# A nanobody against an SGNH/GDSL hydrolase

The target is an SGNH/GDSL hydrolase family protein from Micromonosporaceae.

Target sequence: MSGRNYNQAKSGAKAADMPGQATAVVGRNADYVTILIGANDACTSSEAGMTSVAGFRASIDTALATLKSGLPNARVALISIPDVKRLWEVGKGSSSARSAWSLFGICQSLLANPTSTAAADVARRDRVRQRVVDFNAQLAQACAAYGSNCDFDDNAVFGYPFALSQVSTWDYFHPNTAGQAVLAQISYAAGHNW

Starting nanobody, numbered sequentially along the chain: QVQLQESGGGLVQAGGSLRLSCAASGSILKFISVGWYRQAPGKQRELVAAIKGLGILNYANSVKGRFTISRDNAANTVYLQMNSLKPEDTAVYYCNVGRYRGDASEEEYWGQGTQVTVSS

The two are predicted to dock like this:
């Protein structure tokens, strides 16, 4: 009897890393695969550095094709990318969050000039959020194309209103223990819609 | 790219003190994590002490109250003051720093290590 799970939620990973990770998952003979990827494809050093929508989809398609070929009976839960602009909304009033973001260069595509209400900065934040929306649409389409063994969380993670208390004080970006618990709950529900 | 060079290791009797230094070839101001790890023969490398984020200090339980990590950003140097040394502190001590590369990926840099030997 073999029940193996693989959760793909790794700090710093981008969609381009997924094809290699899918190969590793096949090698583990996983029965259940959870994929949460793409925040770092929008959270980059600059807006211009964001992964293209087409490039994002190509990486996901390659990973899913590898999983389908190597693990045709495994269940796949594909999880939406969190609303990264929500992080800005809850953190912009914290001087510690703003200091960490600036000093350590965290998600500057979104978080640069975090107190600015200038039209250019507002539009930039909205364009980054829109890229996440576009990525999540690609995840939904890729999951549908994969077939009945893939379940997409229907944007449950994207729609979840994370609070600053769920964000790590080490970088004011990654979820802390409470935030990870919320992601685990949503991911579990997505994988058990079957 | 950053290079790290440790110094200050050596042989010391139990109860003694040593101060390790880690000189960086460039600015360490923007590193989100700076720290010291150690590896004893036949053991896995373990965290000793780290400064994370804007100043969060982490110490291994075995060294709390005896070791103090600090950093001098102007000198691009990380320090480990080790007091009340015990034979079980014998290990190679490694300096480690981490930062984002600007594409949201994390990068780590490691020094070559300095030997600390505590005689009983």
């Amino acid at each position: 009897m073999s029940g193996r799970n693989y959760n793909q939620a790794k700090s710093g990973a981008k969609a381009a890393d997924m094809p290699g990770q899918a190969t590793a998952v096949v090698g583990r003979n996983a029965d259940y695969v959870t994929i949460l990827i793409g925040a770092n494809d929008a959270c980059t050093s600059s807006e211009a550095g964001m992964t293209s929508v087409a490039g994002f989809r190509a990486s996901i398609d390659t990973a899913l094709a590898t999983l389908k070929s190597g693990l045709p009976n495994a269940r796949v839960a594909l999880i939406s990318i969190p609303d990264v602009k929500r992080l800005w909304e809850v953190g912009k009033g914290s001087s510690s969050a703003r200091s960490a973001w600036s000093l350590f260069g965290i998600c500057q595509s979104l978080l640069a000039n975090p107190t600015s209400t200038a039209a250019a900065d507002v539009a930039r934040r909205d364009r980054v959020r829109q890229r996440v929306v576009d990525f999540n649409a690609q995840l939904a389409q890729a999951c549908a194309a994969y077939g009945s063994n893939c379940d997409f969380d229907d944007n449950a993670v994207f729609g979840y209103p994370f609070a600053l208390s769920q964000v790590s004080t080490w970088d004011y970006f990654h979820p802390n223990t409470a935030g990870q618990a919320v992601l685990a709950q949503i991911s579990y529900a997505a994988g058990h819609n079957w | 790219q950053v290079q790290l060079q440790e110094s200050g290791g050596g042989l010391v009797q139990a109860g003694g003190s040593l101060r390790l230094s880690c000189a960086a070839s460039g600015s360490i101001l923007k590193f989100i994590s700076v720290g010291w790890y150690r590896q004893a023969p036949g053991k896995q490398r373990e965290l000793v002490a780290a400064i994370k984020g804007l100043g969060i200090l982490n110490y291994a339980n075995s060294v709390k109250g005896r070791f103090t990590i600090s950093r001098d950003n102007a000198a691009n140097t990380v320090y480990l003051q080790m007091n009340s040394l015990k034979p079980e502190d014998t290990a190679v001590y490694y300096c480690n720093v981490g930062r984002y590369r600007g594409d949201a990926s994390e990068e780590e840099y490691w020094g070559q290590g300095t030997q600390v030997t505590v005689s009983s």

Every structure and binding outcome here is computed, and none is measured.

## CDR1 and CDR3 at the margins

Q: Round 1 makes K30→Y in the binder's CDR1. How does it compare with the starting design, the first reference?

A: Predicted binding is reduced. K30 only grazes the target's helical L103 and F104, and the tyrosine variant cannot be placed reliably. Such light contacts do not explain the loss.

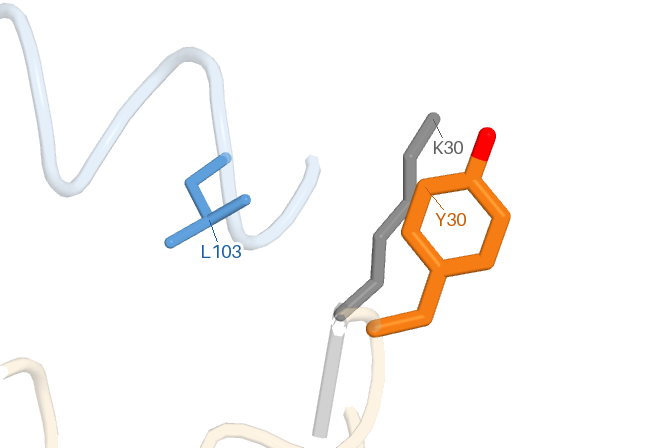
K30→Y overlaid on the reference pose near target L103, with the old side chain gray, the new one orange and target residues blue. These views use one predicted model apiece and draw its polar contacts as dashes; the text goes by what most predictions agree on, which may be fewer bonds.

Q: Round 2 tries E106→I in the binder's CDR3. What follows?

A: Predicted binding is essentially unchanged, so the reference stays. The glutamate brushes target S11 and W170, while isoleucine finds no consistent partner. Binder Y100 also loses its packing against target H174. Neither that contact nor the glutamate's charge seems essential.

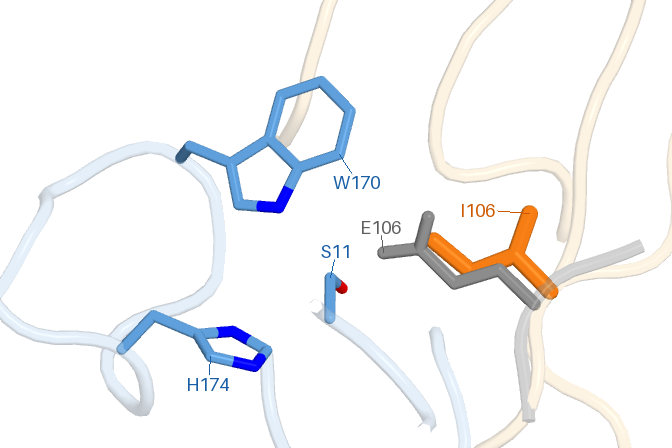
E106→I with target S11, W170 and H174.

## CDR2 beside target F104 and W170

Q: What does G53→Y do in round 3?

A: It is predicted to diminish binding sharply. Binder G53 lightly touches the target's aromatic F104 and W170, but with tyrosine no dependable pose emerges. A large ring may simply not fit.

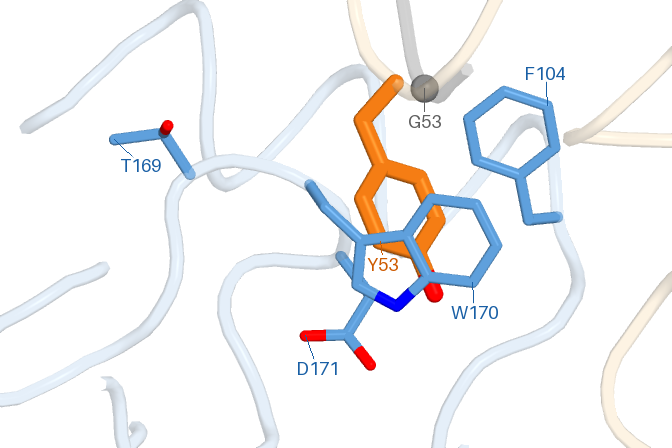
G53→Y overlaid on the reference pose, with target F104, T169, W170 and D171.

Q: Round 4 tests a smaller side chain, G53→S. What is the result?

A: Predicted binding is much weaker. Glycine's faint contacts with target F104 and W170 again give way to an uncertain pose. Since serine fares like tyrosine, there may be no room for any side chain, or the loop may need a backbone shape that glycine adopts most easily.

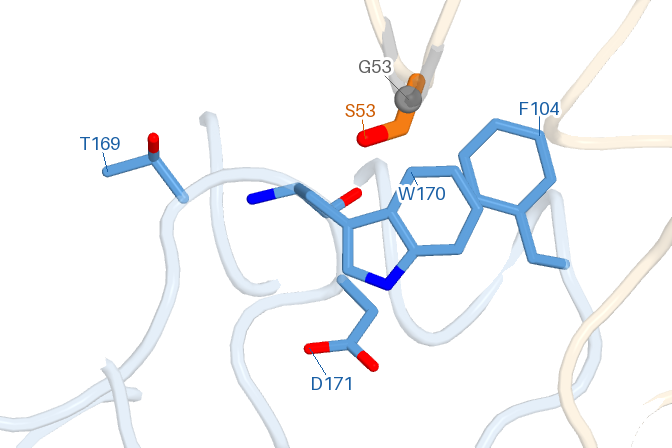
G53→S overlaid on the reference pose, with target F104, T169, W170 and D171.

## CDR3 near target N40

Q: In round 5, the binder receives A104→M. How does it fare?

A: Predicted binding is greatly improved, and this design becomes the reference. Alanine rests against target N40 alone. Methionine keeps that contact and reaches the target loop residues C43, I106 and F173. Its long, flexible side chain probably fills a largely nonpolar hollow that alanine leaves open.

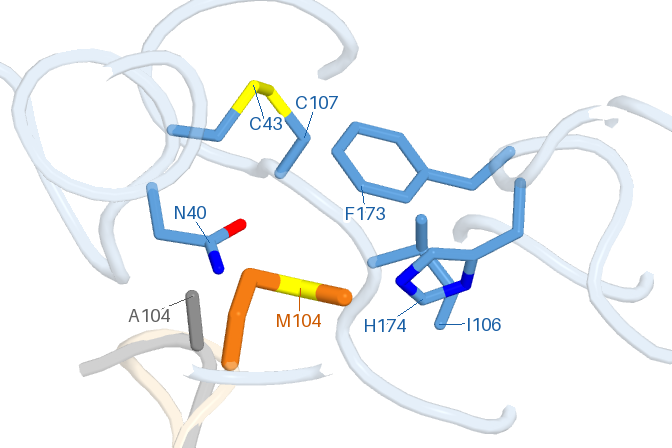
A104→M with target N40, C43, I106, C107, F173 and H174.

## CDR1 near target L103

Q: Round 6 shortens a binder side chain with L29→A. What is the effect?

A: The change is predicted to be tolerated, with no clear gain, and is not kept. Leucine sits against target L103, whereas alanine only skims L103 and F104. This hydrophobic contact apparently contributes little.

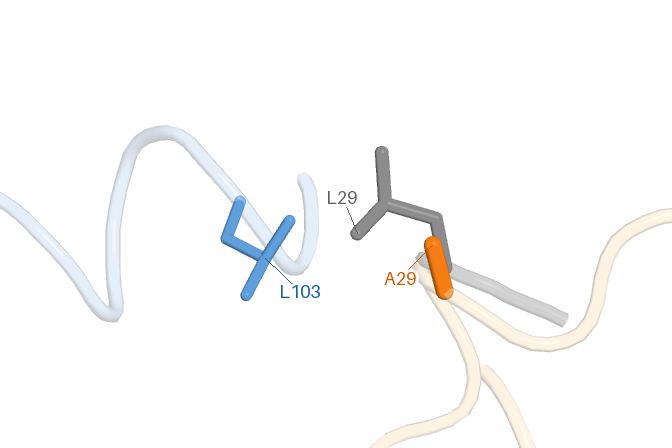
L29→A with target L103.

## CDR3 along the target loops

Q: What happens with G102→N in round 7?

A: The predicted effect is strongly negative. Binder G102 forms a backbone-to-backbone hydrogen bond with target S45, and the asparagine variant has no reliable pose. Such a bond brings the chains close together, so a side chain may crowd the target or disturb the loop's shape.

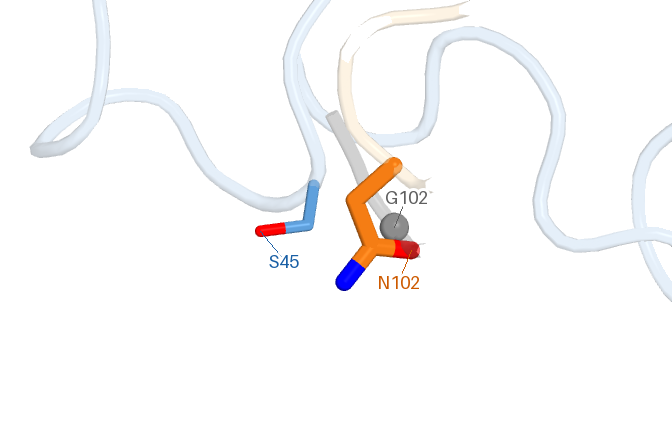
G102→N with target S45.

Q: Round 8 exchanges a ring for a positive charge with Y100→R. What comes of it?

A: This is predicted to be highly damaging. Binder Y100 lies against target I106 and hydrogen-bonds to D171. Arginine loses both interactions and instead hydrogen-bonds to target S11, although D171 might seem its natural partner. The site appears to suit a flat ring with a polar tip.

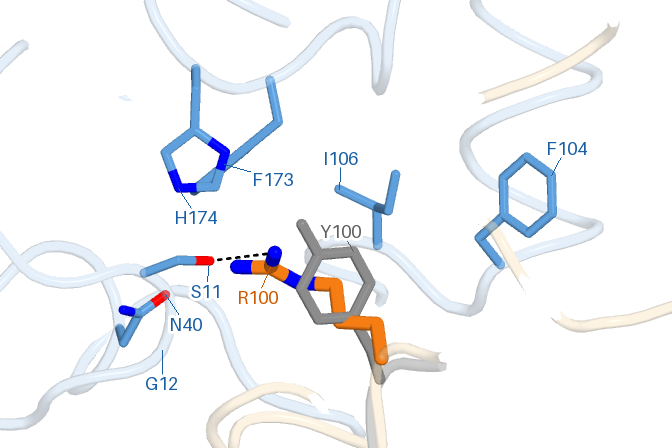
Y100→R with target S11, G12, N40, F104, I106, F173 and H174.

Q: How does the binder respond to M104→G in round 9?

A: Predicted binding is far weaker. Methionine's packing on target N40, C43, I106 and F173 is replaced by glancing contacts with S11, G12, N40 and C43. Together with round 5, this suggests that filling the hollow is what counts.

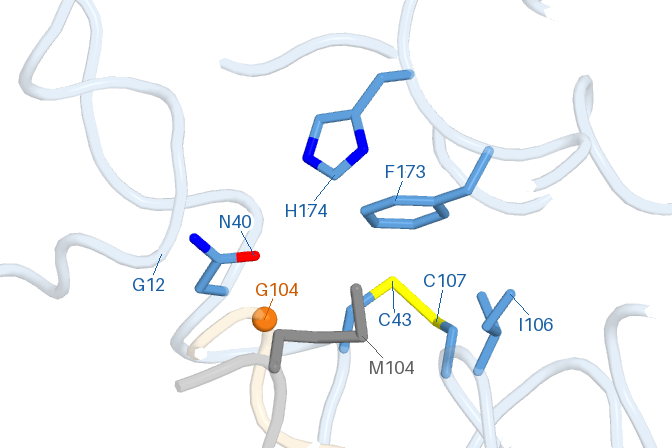
M104→G with target G12, N40, C43, I106, C107, F173 and H174.

## CDR1 and CDR2 around target W170

Q: Round 10 makes S33→G in the binder's CDR1. What does that do?

A: It is predicted to boost binding, and the design carrying M104 and G33 becomes the reference. Serine just brushes target W170, and glycine has no lasting target contact, so the contacts do not explain the gain. Removing the side chain might let neighboring residues settle more comfortably.

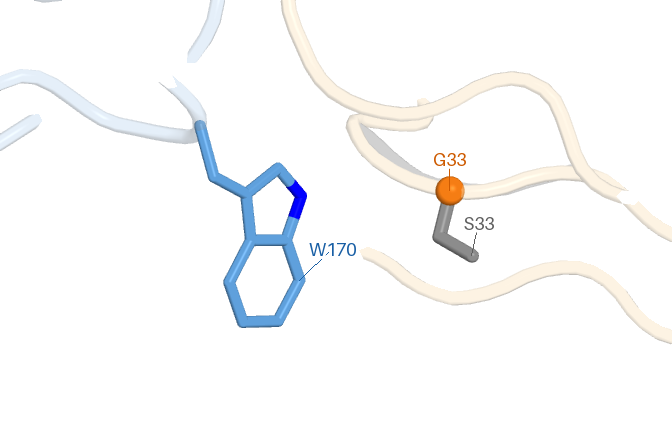
S33→G with target W170.

Q: Round 11 keeps a positive charge in CDR2 with K52→R. What is the outcome?

A: Predicted binding is severely reduced. Binder K52 lies against target W170, but the arginine variant cannot be positioned with confidence. Charge alone is evidently insufficient, and lysine's slender chain may fit the ring better than arginine's broad tip.

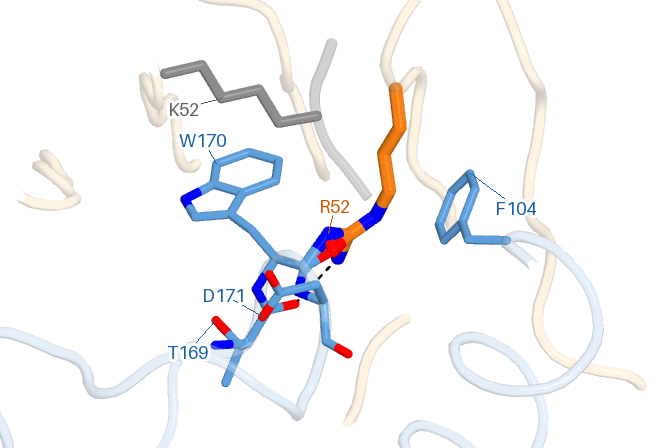
K52→R with target F104, T169, W170 and D171.

## CDR3 near target C43 and S45

Q: Round 12 applies M104→G to the reference that now carries G33. How does it fare here?

A: The predicted effect is heavily negative. Methionine is nestled against target N40, C43, I106 and F173, and without it no trustworthy pose is found. The binder seems to depend on this side chain with either residue at position 33.

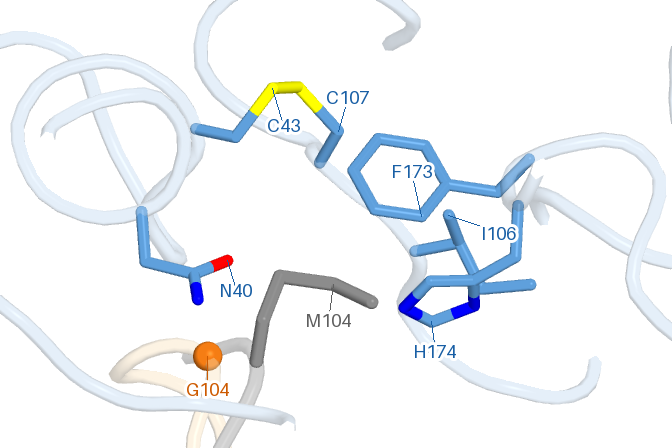
M104→G with target N40, C43, I106, C107, F173 and H174.

Q: What does the nonpolar change G102→L do in round 13?

A: Predicted binding drops steeply. Binder G102 makes its backbone hydrogen bond to target S45, while the leucine variant has no settled placement. Polar asparagine and nonpolar leucine fare alike, which points to space or backbone geometry as the constraint.

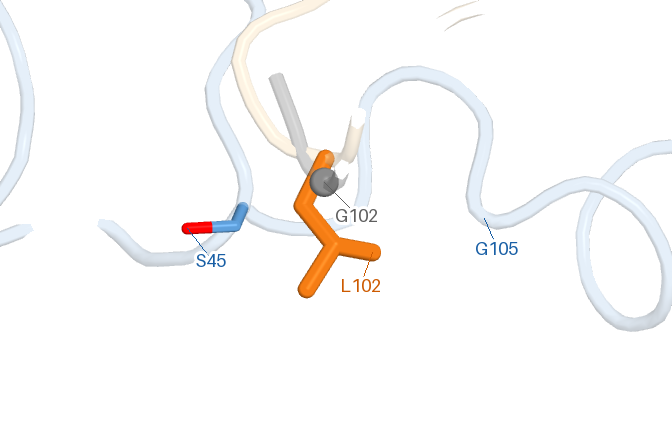
G102→L with target S45 and G105.

## CDR1 and CDR2 at the target's aromatic patch

Q: Round 14 puts a ring in CDR1 with I32→F. What results?

A: The change is predicted to be very damaging. Binder I32 fits against target F104, W170 and D171, and phenylalanine leaves the pose uncertain. Both side chains are hydrophobic, so the larger, rigid ring is probably a poor match in shape.

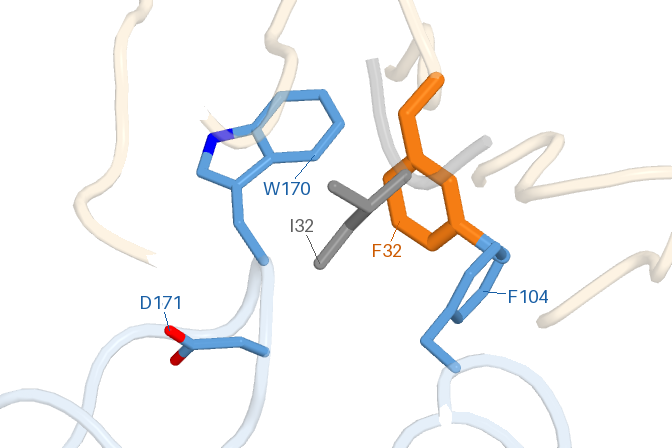
I32→F with target F104, W170 and D171.

Q: What is the effect of K52→W in round 15?

A: Predicted binding is much weaker. Tryptophan could in principle stack on target W170, where binder K52 rests, but no convincing pose results. Like arginine, it is bulkier than lysine, suggesting that space here is tight.

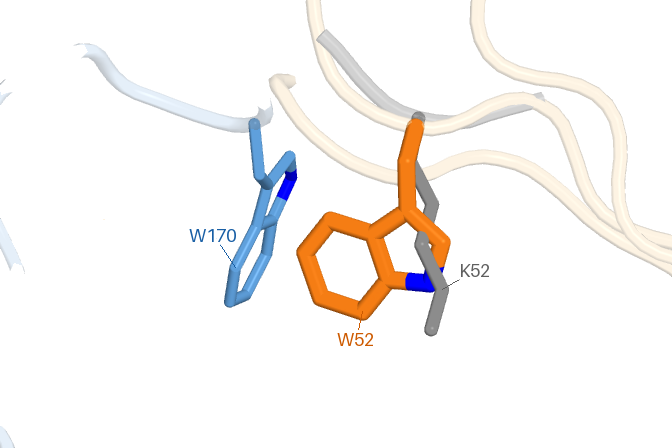
K52→W overlaid on the reference pose, with target W170.

## The whole interface

The best design is the one from round 10, carrying S33→G + A104→M. Its modelled interface is confident, and its predicted binding is far stronger than the starting design's.

Final sequence: QVQLQESGGGLVQAGGSLRLSCAASGSILKFIGVGWYRQAPGKQRELVAAIKGLGILNYANSVKGRFTISRDNAANTVYLQMNSLKPEDTAVYYCNVGRYRGDMSEEEYWGQGTQVTVSS

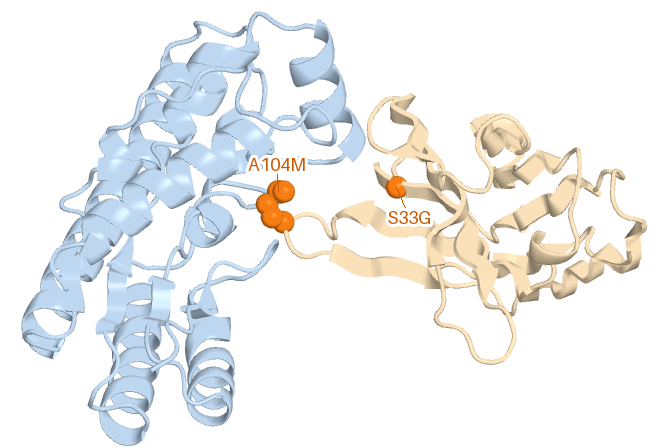
The final complex, with the target pale blue, the binder pale orange and side chains that differ from the start as orange spheres.

The predictions favor a CDR3 with a long, flexible, nonpolar side chain at binder position 104, methionine here, against target N40, C43, I106 and F173. They also favor tyrosine at 100, which packs on target I106 and H174 and hydrogen-bonds to D171, and glycine at 102 for the backbone bond to target S45. Binder D103 forms a salt bridge with target K14 in the final model, though its importance is untested.

Around target F104 and W170, the predictions favor a close fit: branched I32, slender K52, and glycine at binder positions 33 and 53. Binder L54 contacts the target's helical S96, A100 and F104, and binder I56 contacts target T169, but neither is varied. Binder positions 29 and 106 look more forgiving.

The changes the predictions disfavor in the binder are added bulk at 32 or 52, side chains at 53 or 102, tyrosine at 30, arginine at 100, and removal of the side chain at 104.